# Mutating a nanobody against a SnoaL-like protein

A binder that covers charged and polar groups must compensate them for the water they lose. That is the problem on this SnoaL-like domain-containing protein from Paraburkholderia, where strands and loops place acidic and polar side chains beside prolines and aromatic rings.

Target: MNDRQMREVLDAHWRASSAGNLDAEHDIYADGVVCEYPQSGERIVGRSNLQALRGYHPDKPSGFGVRRIQGSGNLWVTEYTIDYKTQTALVVSIMEFADGKVVRETQYFSEPFDAPQWRMQWVEARR

Starting nanobody: QVQLQESGGGLVQAGGSLRLSCAASGNISSSSSRGWYRQAPGKEREFVAAIKHRDETNYADSVKGRFTISRDNAKNTVYLQMNSLKPEDTAVYYCASRLLTYWGQGTQVTVSS

Here is the predicted structure of the unmutated complex.
Amino acid sequence: MNDRQMREVLDAHWRASSAGNLDAEHDIYADGVVCEYPQSGERIVGRSNLQALRGYHPDKPSGFGVRRIQGSGNLWVTEYTIDYKTQTALVVSIMEFADGKVVRETQYFSEPFDAPQWRMQWVEARR
Amino acid sequence: QVQLQESGGGLVQAGGSLRLSCAASGNISSSSSRGWYRQAPGKEREFVAAIKHRDETNYADSVKGRFTISRDNAKNTVYLQMNSLKPEDTAVYYCASRLLTYWGQGTQVTVSS
């Protein structure tokens, strides 16, 4: 699968996520995928486990906002937001592919926070 | 390490009002998102209201117009003003933060008819 085809697969994946279509969202994963949450030290092993976890989530997302998808070959990174009822999450997903399926995903979840005063002279607001 | 402590629950007649408080301590910004969930006996925990970073608010349809969420950043405390209470609002109310990682122990609200 070339990079253009991979990008189309990823675009379809994020559309499925945004639509709340759990079956279509999880089609991208290998059966034995490992998803890691480094912030909590958790690992989720197996596509069915991962799908069950996401279907159980107490705060169902109302939308996904993909900022950008970058990568080549078997390593791809997506920066996006998830709009939950309770909060907005800023998320990075790092996906490693084998045989056209994701075999490892690493996710980092963050919340927005106020820009600190101490560095204001060097920064500008992102539009 | 974040601790959330709810207070302000109690017994109230239908049509009455209560104000719940969620005080936060530990490694959490006073401007971070906070949400209220509730769980009635025999039911799943359900979303009630949230105040997000930059004070955007969100409400469950069942409470819109009756409940108001607000915060006092100086006290690191979020409030849920509950007006026109109904017996159906009877539940344990929980405060949650940081992508639902931290939960308070809950405060009981009982609305009698």

Numbering is sequential along each chain. Every structure here, and every verdict on binding, comes from calculation rather than experiment. Each mutant is made from the best design so far, the incumbent, and compared with it. Mutations are always in the nanobody, whose binding loops are CDR1, CDR2 and CDR3.

## Lys52→Ser/His53→Tyr

This CDR2 mutant is predicted to bind far more weakly. In the starting design, Lys52 forms a salt bridge with target Asp83 and lies against Thr86 and Gln87, while His53 covers target Pro112 and Phe113 and hydrogen-bonds to Asp114. Serine probably lacks lysine's reach, but the mutant has no reliable pose, and the two mutations cannot be separated.

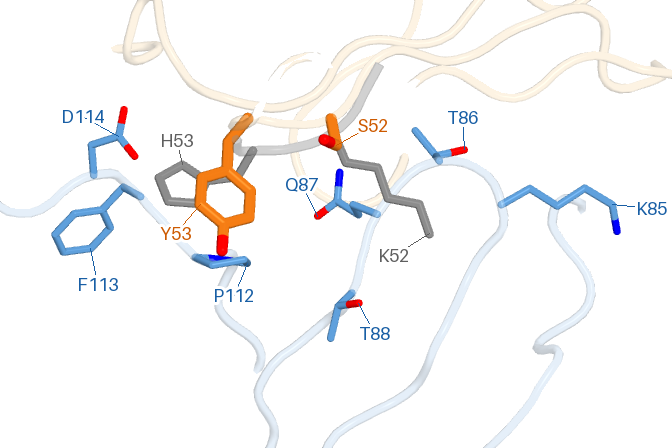
Lys52→Ser/His53→Tyr near target Thr86, Gln87 and Pro112 to Asp114, with old side chains gray, new ones orange and target residues blue. In every panel, a dashed line is a polar contact in that particular model; a bond that most other predictions lack is treated as absent in the text.

## Lys52→Arg/His53→Phe

The calculation favors this pair, which becomes the incumbent. Arg52 gives up the salt bridge but stays against target Thr86 and Gln87 and hydrogen-bonds to Thr88. Phe53 retains the histidine's packing without its hydrogen bonds, plausibly suiting the nonpolar rings of target Pro112 and Phe113.

Nearby, nanobody Arg54 pairs with target Asp114, and Ser32 and Ser33 in CDR1 bond to target Glu111. The credit belongs to the pair jointly.

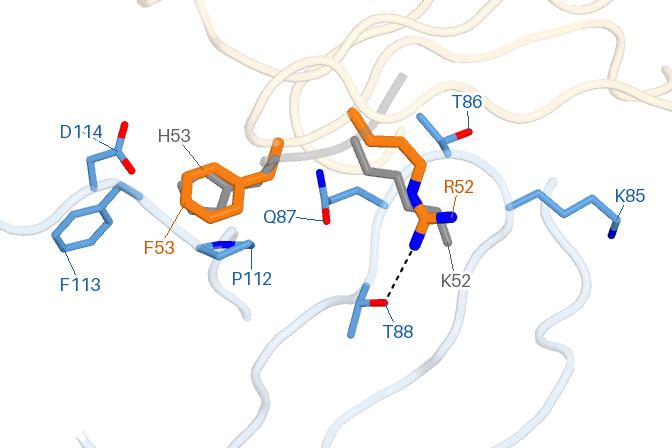
Lys52→Arg/His53→Phe beside target Thr86 to Thr88 and Pro112 to Asp114.

## Phe53→Arg/Asn58→Gln

These CDR2 mutations are predicted to weaken binding. Arg53 gains a salt bridge with target Asp114, but Gln58 loses the asparagine's hydrogen bond to the backbone of target Lys85. The nanobody's bonds to target Glu111 also disappear, so the new charge pair may not repay what is lost elsewhere.

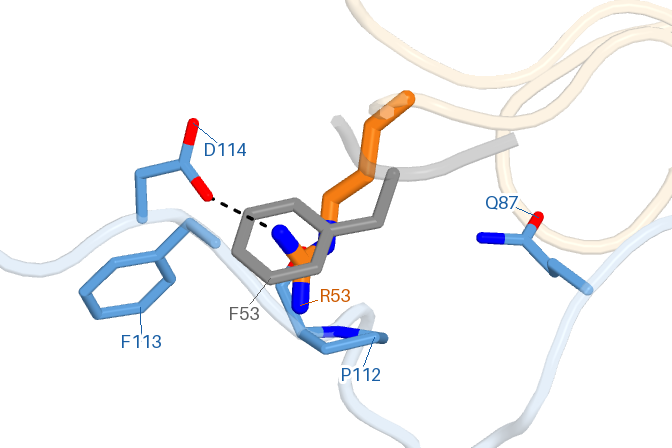
Phe53→Arg with target Pro112, Phe113 and Asp114.

## Leu99→Lys

Lysine at this CDR3 position brings a large predicted loss. Leu99 nestles against target Gln87, Ala89 and Glu111. Although the glutamate might seem to invite a positive charge, no dependable pose emerges. The likely need is for a branched hydrocarbon that sheds water cheaply.

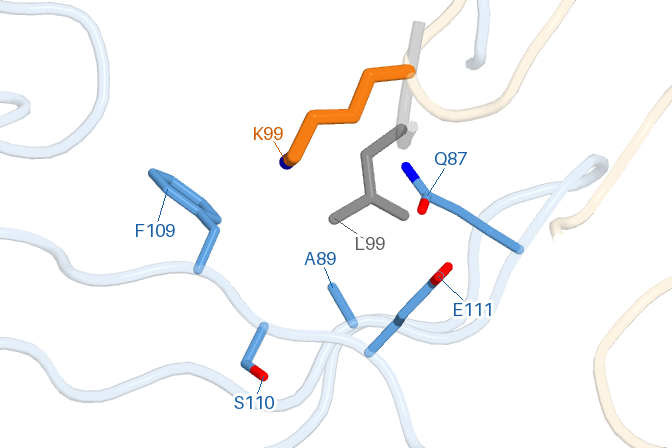
Leu99→Lys among target Gln87, Ala89, Phe109 and Glu111.

## Leu100→Gly

Removing this CDR3 side chain is strongly disfavored by the calculation. Leu100 rests on target Pro58, Asp59 and Thr86, and the mutant cannot be placed with confidence. This incumbent apparently depends on that packing.

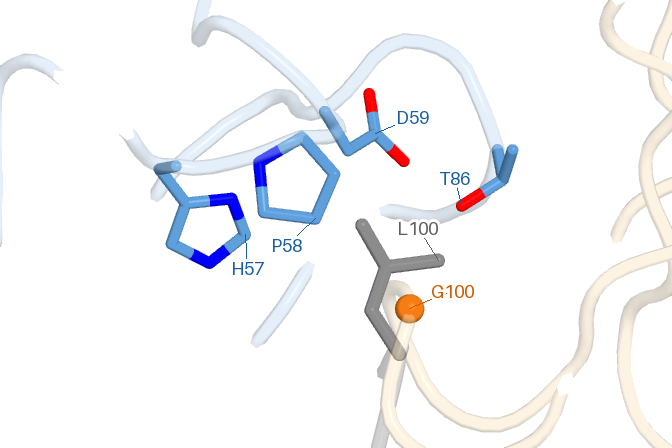
Leu100→Gly beside target Pro58, Asp59 and Thr86.

## Asn58→Gly/Leu100→Gly

The double mutant is predicted to bind much more weakly, and its pose is uncertain. It removes both the leucine and the side chain that bonds to the backbone of target Lys85. Leu100→Gly alone gives a comparable loss, so little can be learned about position 58.

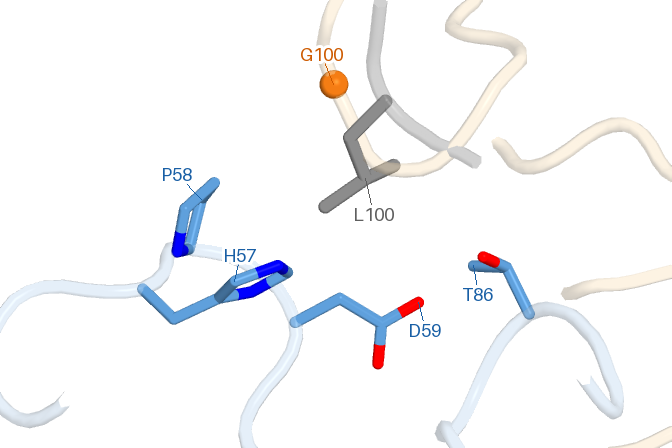
Leu100→Gly near target His57, Pro58, Asp59 and Thr86.

## Arg52→Ser

This single mutation is predicted to impair binding severely. Arginine lies along target Thr86 and Gln87 and bonds to Thr88, whereas serine yields no convincing complex. With the position now isolated, we can infer a need for length, positive charge or both.

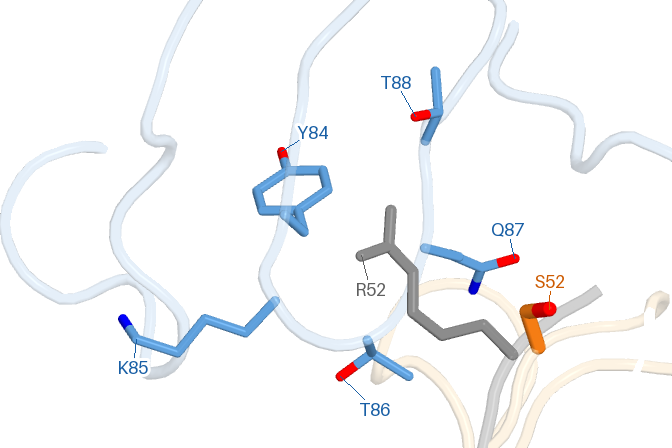
Arg52→Ser beside the target stretch from Tyr84 to Thr88.

## Ser32→Asn/Arg52→Ser/Phe53→Gln

A large predicted loss follows, again without a trustworthy pose. The mutations disturb the nanobody's contacts with target Glu111, Thr86 to Thr88, and Pro112 to Asp114, respectively. Arg52→Ser could account for the result alone.

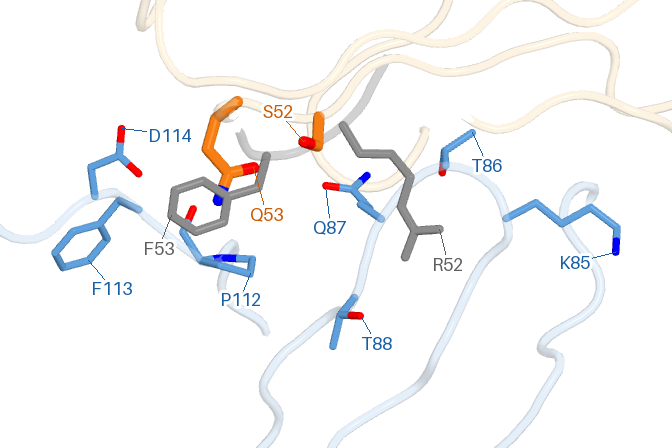
Arg52→Ser/Phe53→Gln near target Thr86, Gln87, Pro112 and Phe113.

## Ser33→Gly/Asn58→Gly/Arg98→Gly

With a glycine added to each CDR, the nanobody is predicted to bind more tightly, and this mutant becomes the incumbent. Gly33 bonds to target Glu111 through its backbone. Arg98 only grazed that glutamate, whereas Gly98 makes a backbone hydrogen bond to target Thr86. Gly58 has no lasting contact.

Nanobody Leu99 also extends its packing to target Phe109 and Ser110. Removing side chains may let the loops settle closer, though no single glycine can be credited.

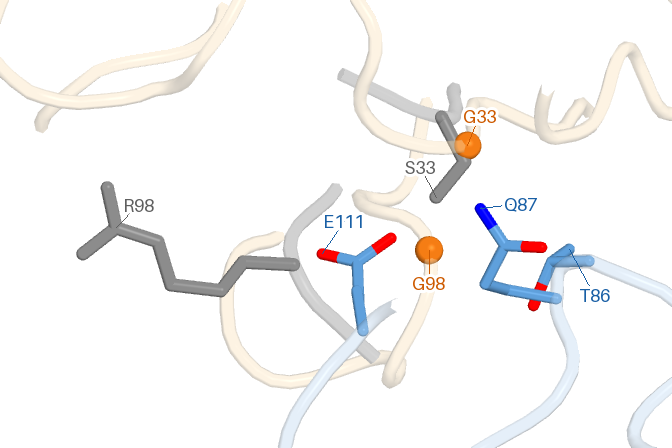
Ser33→Gly/Arg98→Gly with target Thr86, Gln87 and Glu111.

## Leu99→Gly

A further glycine is predicted to weaken binding greatly. Gly99 makes a backbone bond to target Thr86, but the leucine's packing on target Gln87, Ala89 and Phe109 to Glu111 vanishes. So do the bonds from CDR1 to target Glu111 and from framework Tyr37 to target Asp59. Leu99 seems to anchor the surrounding interface.

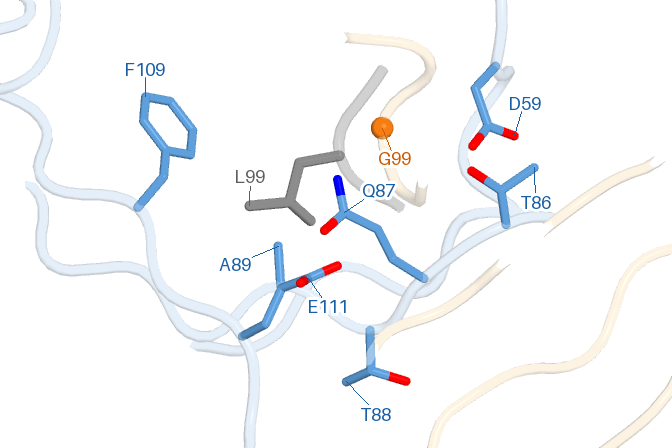
Leu99→Gly among target Thr86, Gln87, Ala89, Phe109 and Glu111.

## Ser29→Tyr/Ser32→Asn/Phe53→Tyr

The calculation disfavors this combination. CDR1 position 29 makes no steady contact with either side chain. Asn32 touches target Glu111 without the serine's hydrogen bond, and Tyr53 keeps the ring packing but loses a backbone bond to target Gln87. The missing bonds may explain the result, although none of the mutations is tested alone.

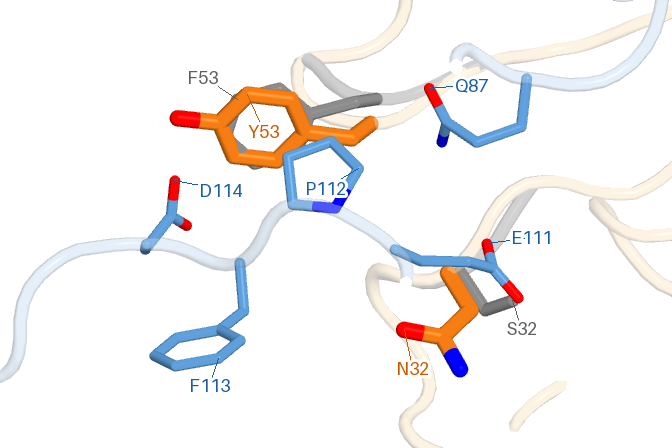
Ser32→Asn/Phe53→Tyr beside target Gln87 and Glu111 to Asp114.

## Leu100→Gly

On the current incumbent, this mutation is a predicted gain and is carried forward. The leucine's packing gives way to a hydrogen bond from the Gly100 backbone to target Asp59. Nanobody Ser97 gains a backbone bond to target Thr86 as Gly98 loses one, and Leu99 reaches target Tyr84.

The same mutation was strongly disfavored earlier, even alongside Gly58. The difference now is Gly33 and Gly98, one or both of which presumably let CDR3 adopt this fit. A mutation's effect depends on its background.

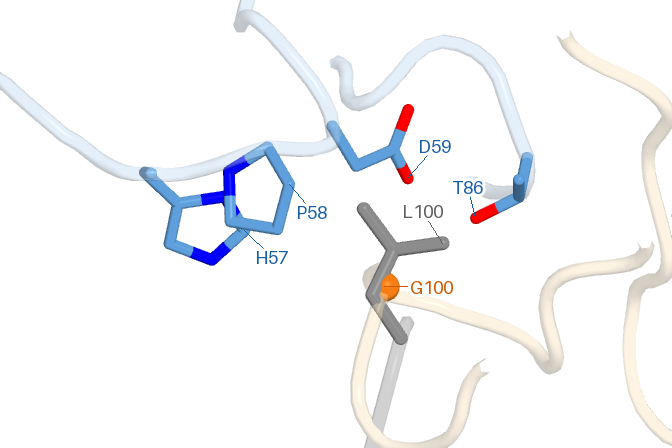
Leu100→Gly with target His57, Pro58, Asp59 and Thr86.

## Gly98→Gln

Restoring a side chain here is predicted to impair binding. Neither residue does more than brush the target, yet the backbone bonds from nanobody Ser97 and Leu99 to target Thr86, and from Gly100 to target Asp59, disappear. Glycine probably permits a loop shape that glutamine resists.

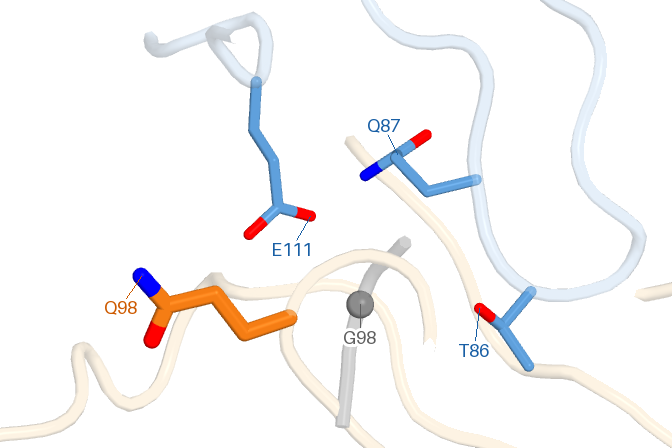
Gly98→Gln near target Thr86, Gln87 and Glu111.

## Phe53→His/Arg54→Asp/Gly100→Leu

This mutant is predicted to bind far more weakly. His53 bonds to target Gln87 but retains only Pro112 of the phenylalanine's packing partners. Asp54 loses the salt bridge to target Asp114 and may be repelled by it. Leu100 trades the backbone bond to target Asp59 for its former packing. Any of these could contribute.

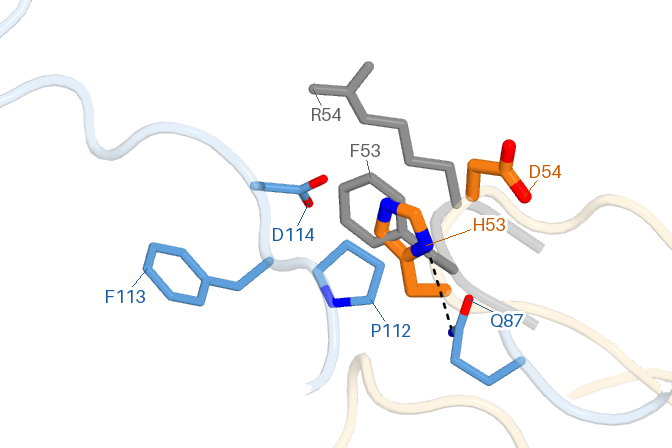
Phe53→His/Arg54→Asp beside target Gln87 and Pro112 to Asp114.

## Leu99→Ala

Shortening the leucine produces a large predicted loss. Ala99 still touches target Tyr84 and Gln87 and keeps the backbone bond to Thr86, but it no longer reaches Ala89 or Glu111. Taken with lysine and glycine, this suggests that the position needs both bulk and nonpolar character.

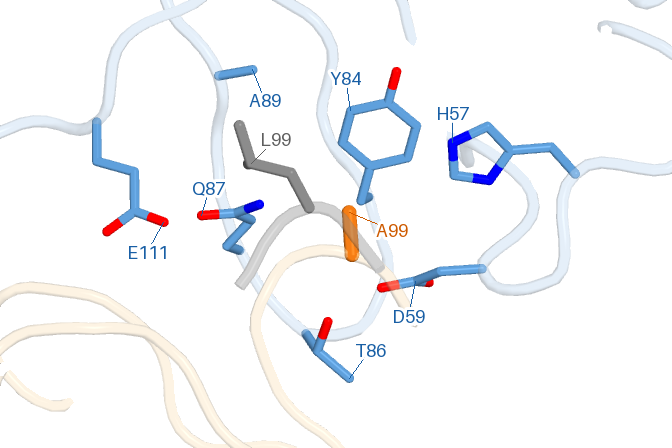
Leu99→Ala among target Tyr84, Gln87, Ala89 and Glu111.

## Arg52→Lys/Gly98→Arg/Gly100→Leu

Returning to these starting residues is disfavored by the calculation. Lys52 packs much as arginine does, bonding to the backbone of target Tyr84 instead of Lys85. Arg98 makes only glancing contacts. Leu100 regains its packing, but the backbone bonds from nanobody positions 97 and 100 go. The CDR3 changes are plausible causes, though lysine's share is unknown.

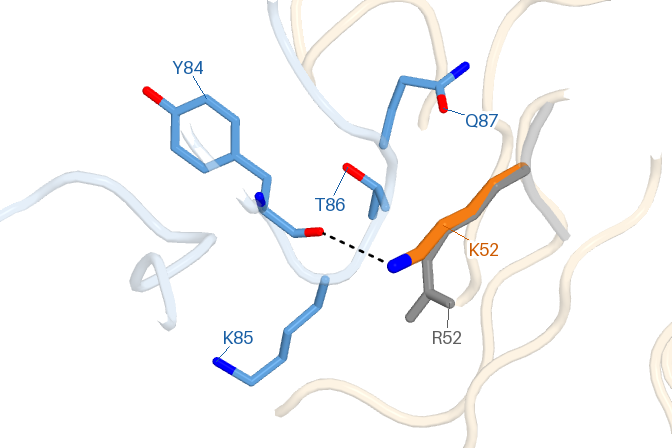
Arg52→Lys beside target Tyr84, Lys85, Thr86 and Gln87.

## Gly100→Phe

Phenylalanine is predicted to weaken binding. Its ring spreads across target His57, Pro58, Asp59, Tyr84 and Thr86, but the backbone bonds from nanobody positions 97 and 100 are lost. In this background, close backbone approach appears to be worth more than broader packing.

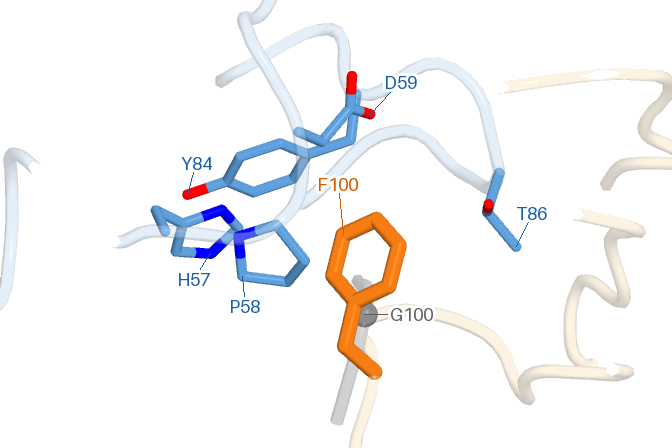
Gly100→Phe among target His57, Pro58, Asp59, Tyr84 and Thr86.

## The resulting design

The best design carries Ser33→Gly/Lys52→Arg/His53→Phe/Asn58→Gly/Arg98→Gly/Leu100→Gly. It is predicted to bind far more tightly than the starting nanobody, and its interface is modelled with confidence.

Final nanobody: QVQLQESGGGLVQAGGSLRLSCAASGNISSSSGRGWYRQAPGKEREFVAAIRFRDETGYADSVKGRFTISRDNAKNTVYLQMNSLKPEDTAVYYCASGLGTYWGQGTQVTVSS

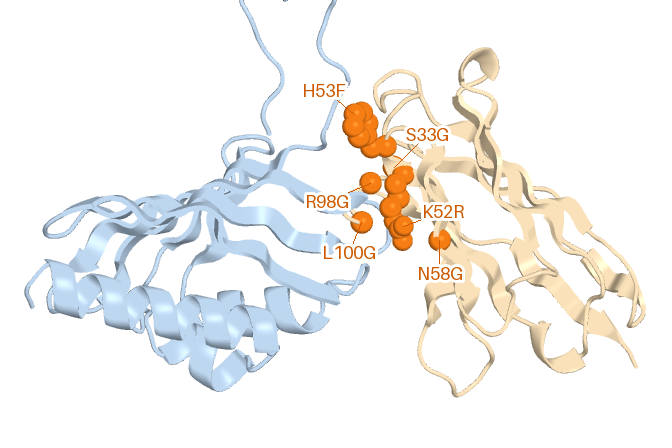
The final complex, with the target pale blue, the nanobody pale orange and side chains that differ from the start as orange spheres.

## What this target wants

The predictions favor a bulky nonpolar side chain at nanobody position 99, where leucine meets target Tyr84, Gln87, Ala89 and Glu111. They also favor a long, positive residue at 52, lying along target Thr86 and Gln87. With less certainty, since these positions change only in combinations, they favor phenylalanine at 53 over target Pro112 and Phe113, and arginine at 54 opposite target Asp114.

Around these anchors, small residues are preferred. Nanobody Ser32 and Gly33 bond to target Glu111, while glycines at 98 and 100 appear to let the CDR3 backbone bond to target Thr86 and Asp59. Framework Tyr37, Phe47 and Trp103, never varied, complete the interface around target Pro58, Asp59 and Lys85.

The calculations argue against shrinking or charging Leu99, putting serine at 52, or restoring bulk at 98 or 100 in the final loop. They also argue against removing Leu100 on its own, since glycine there is favored only once the other glycines are in place.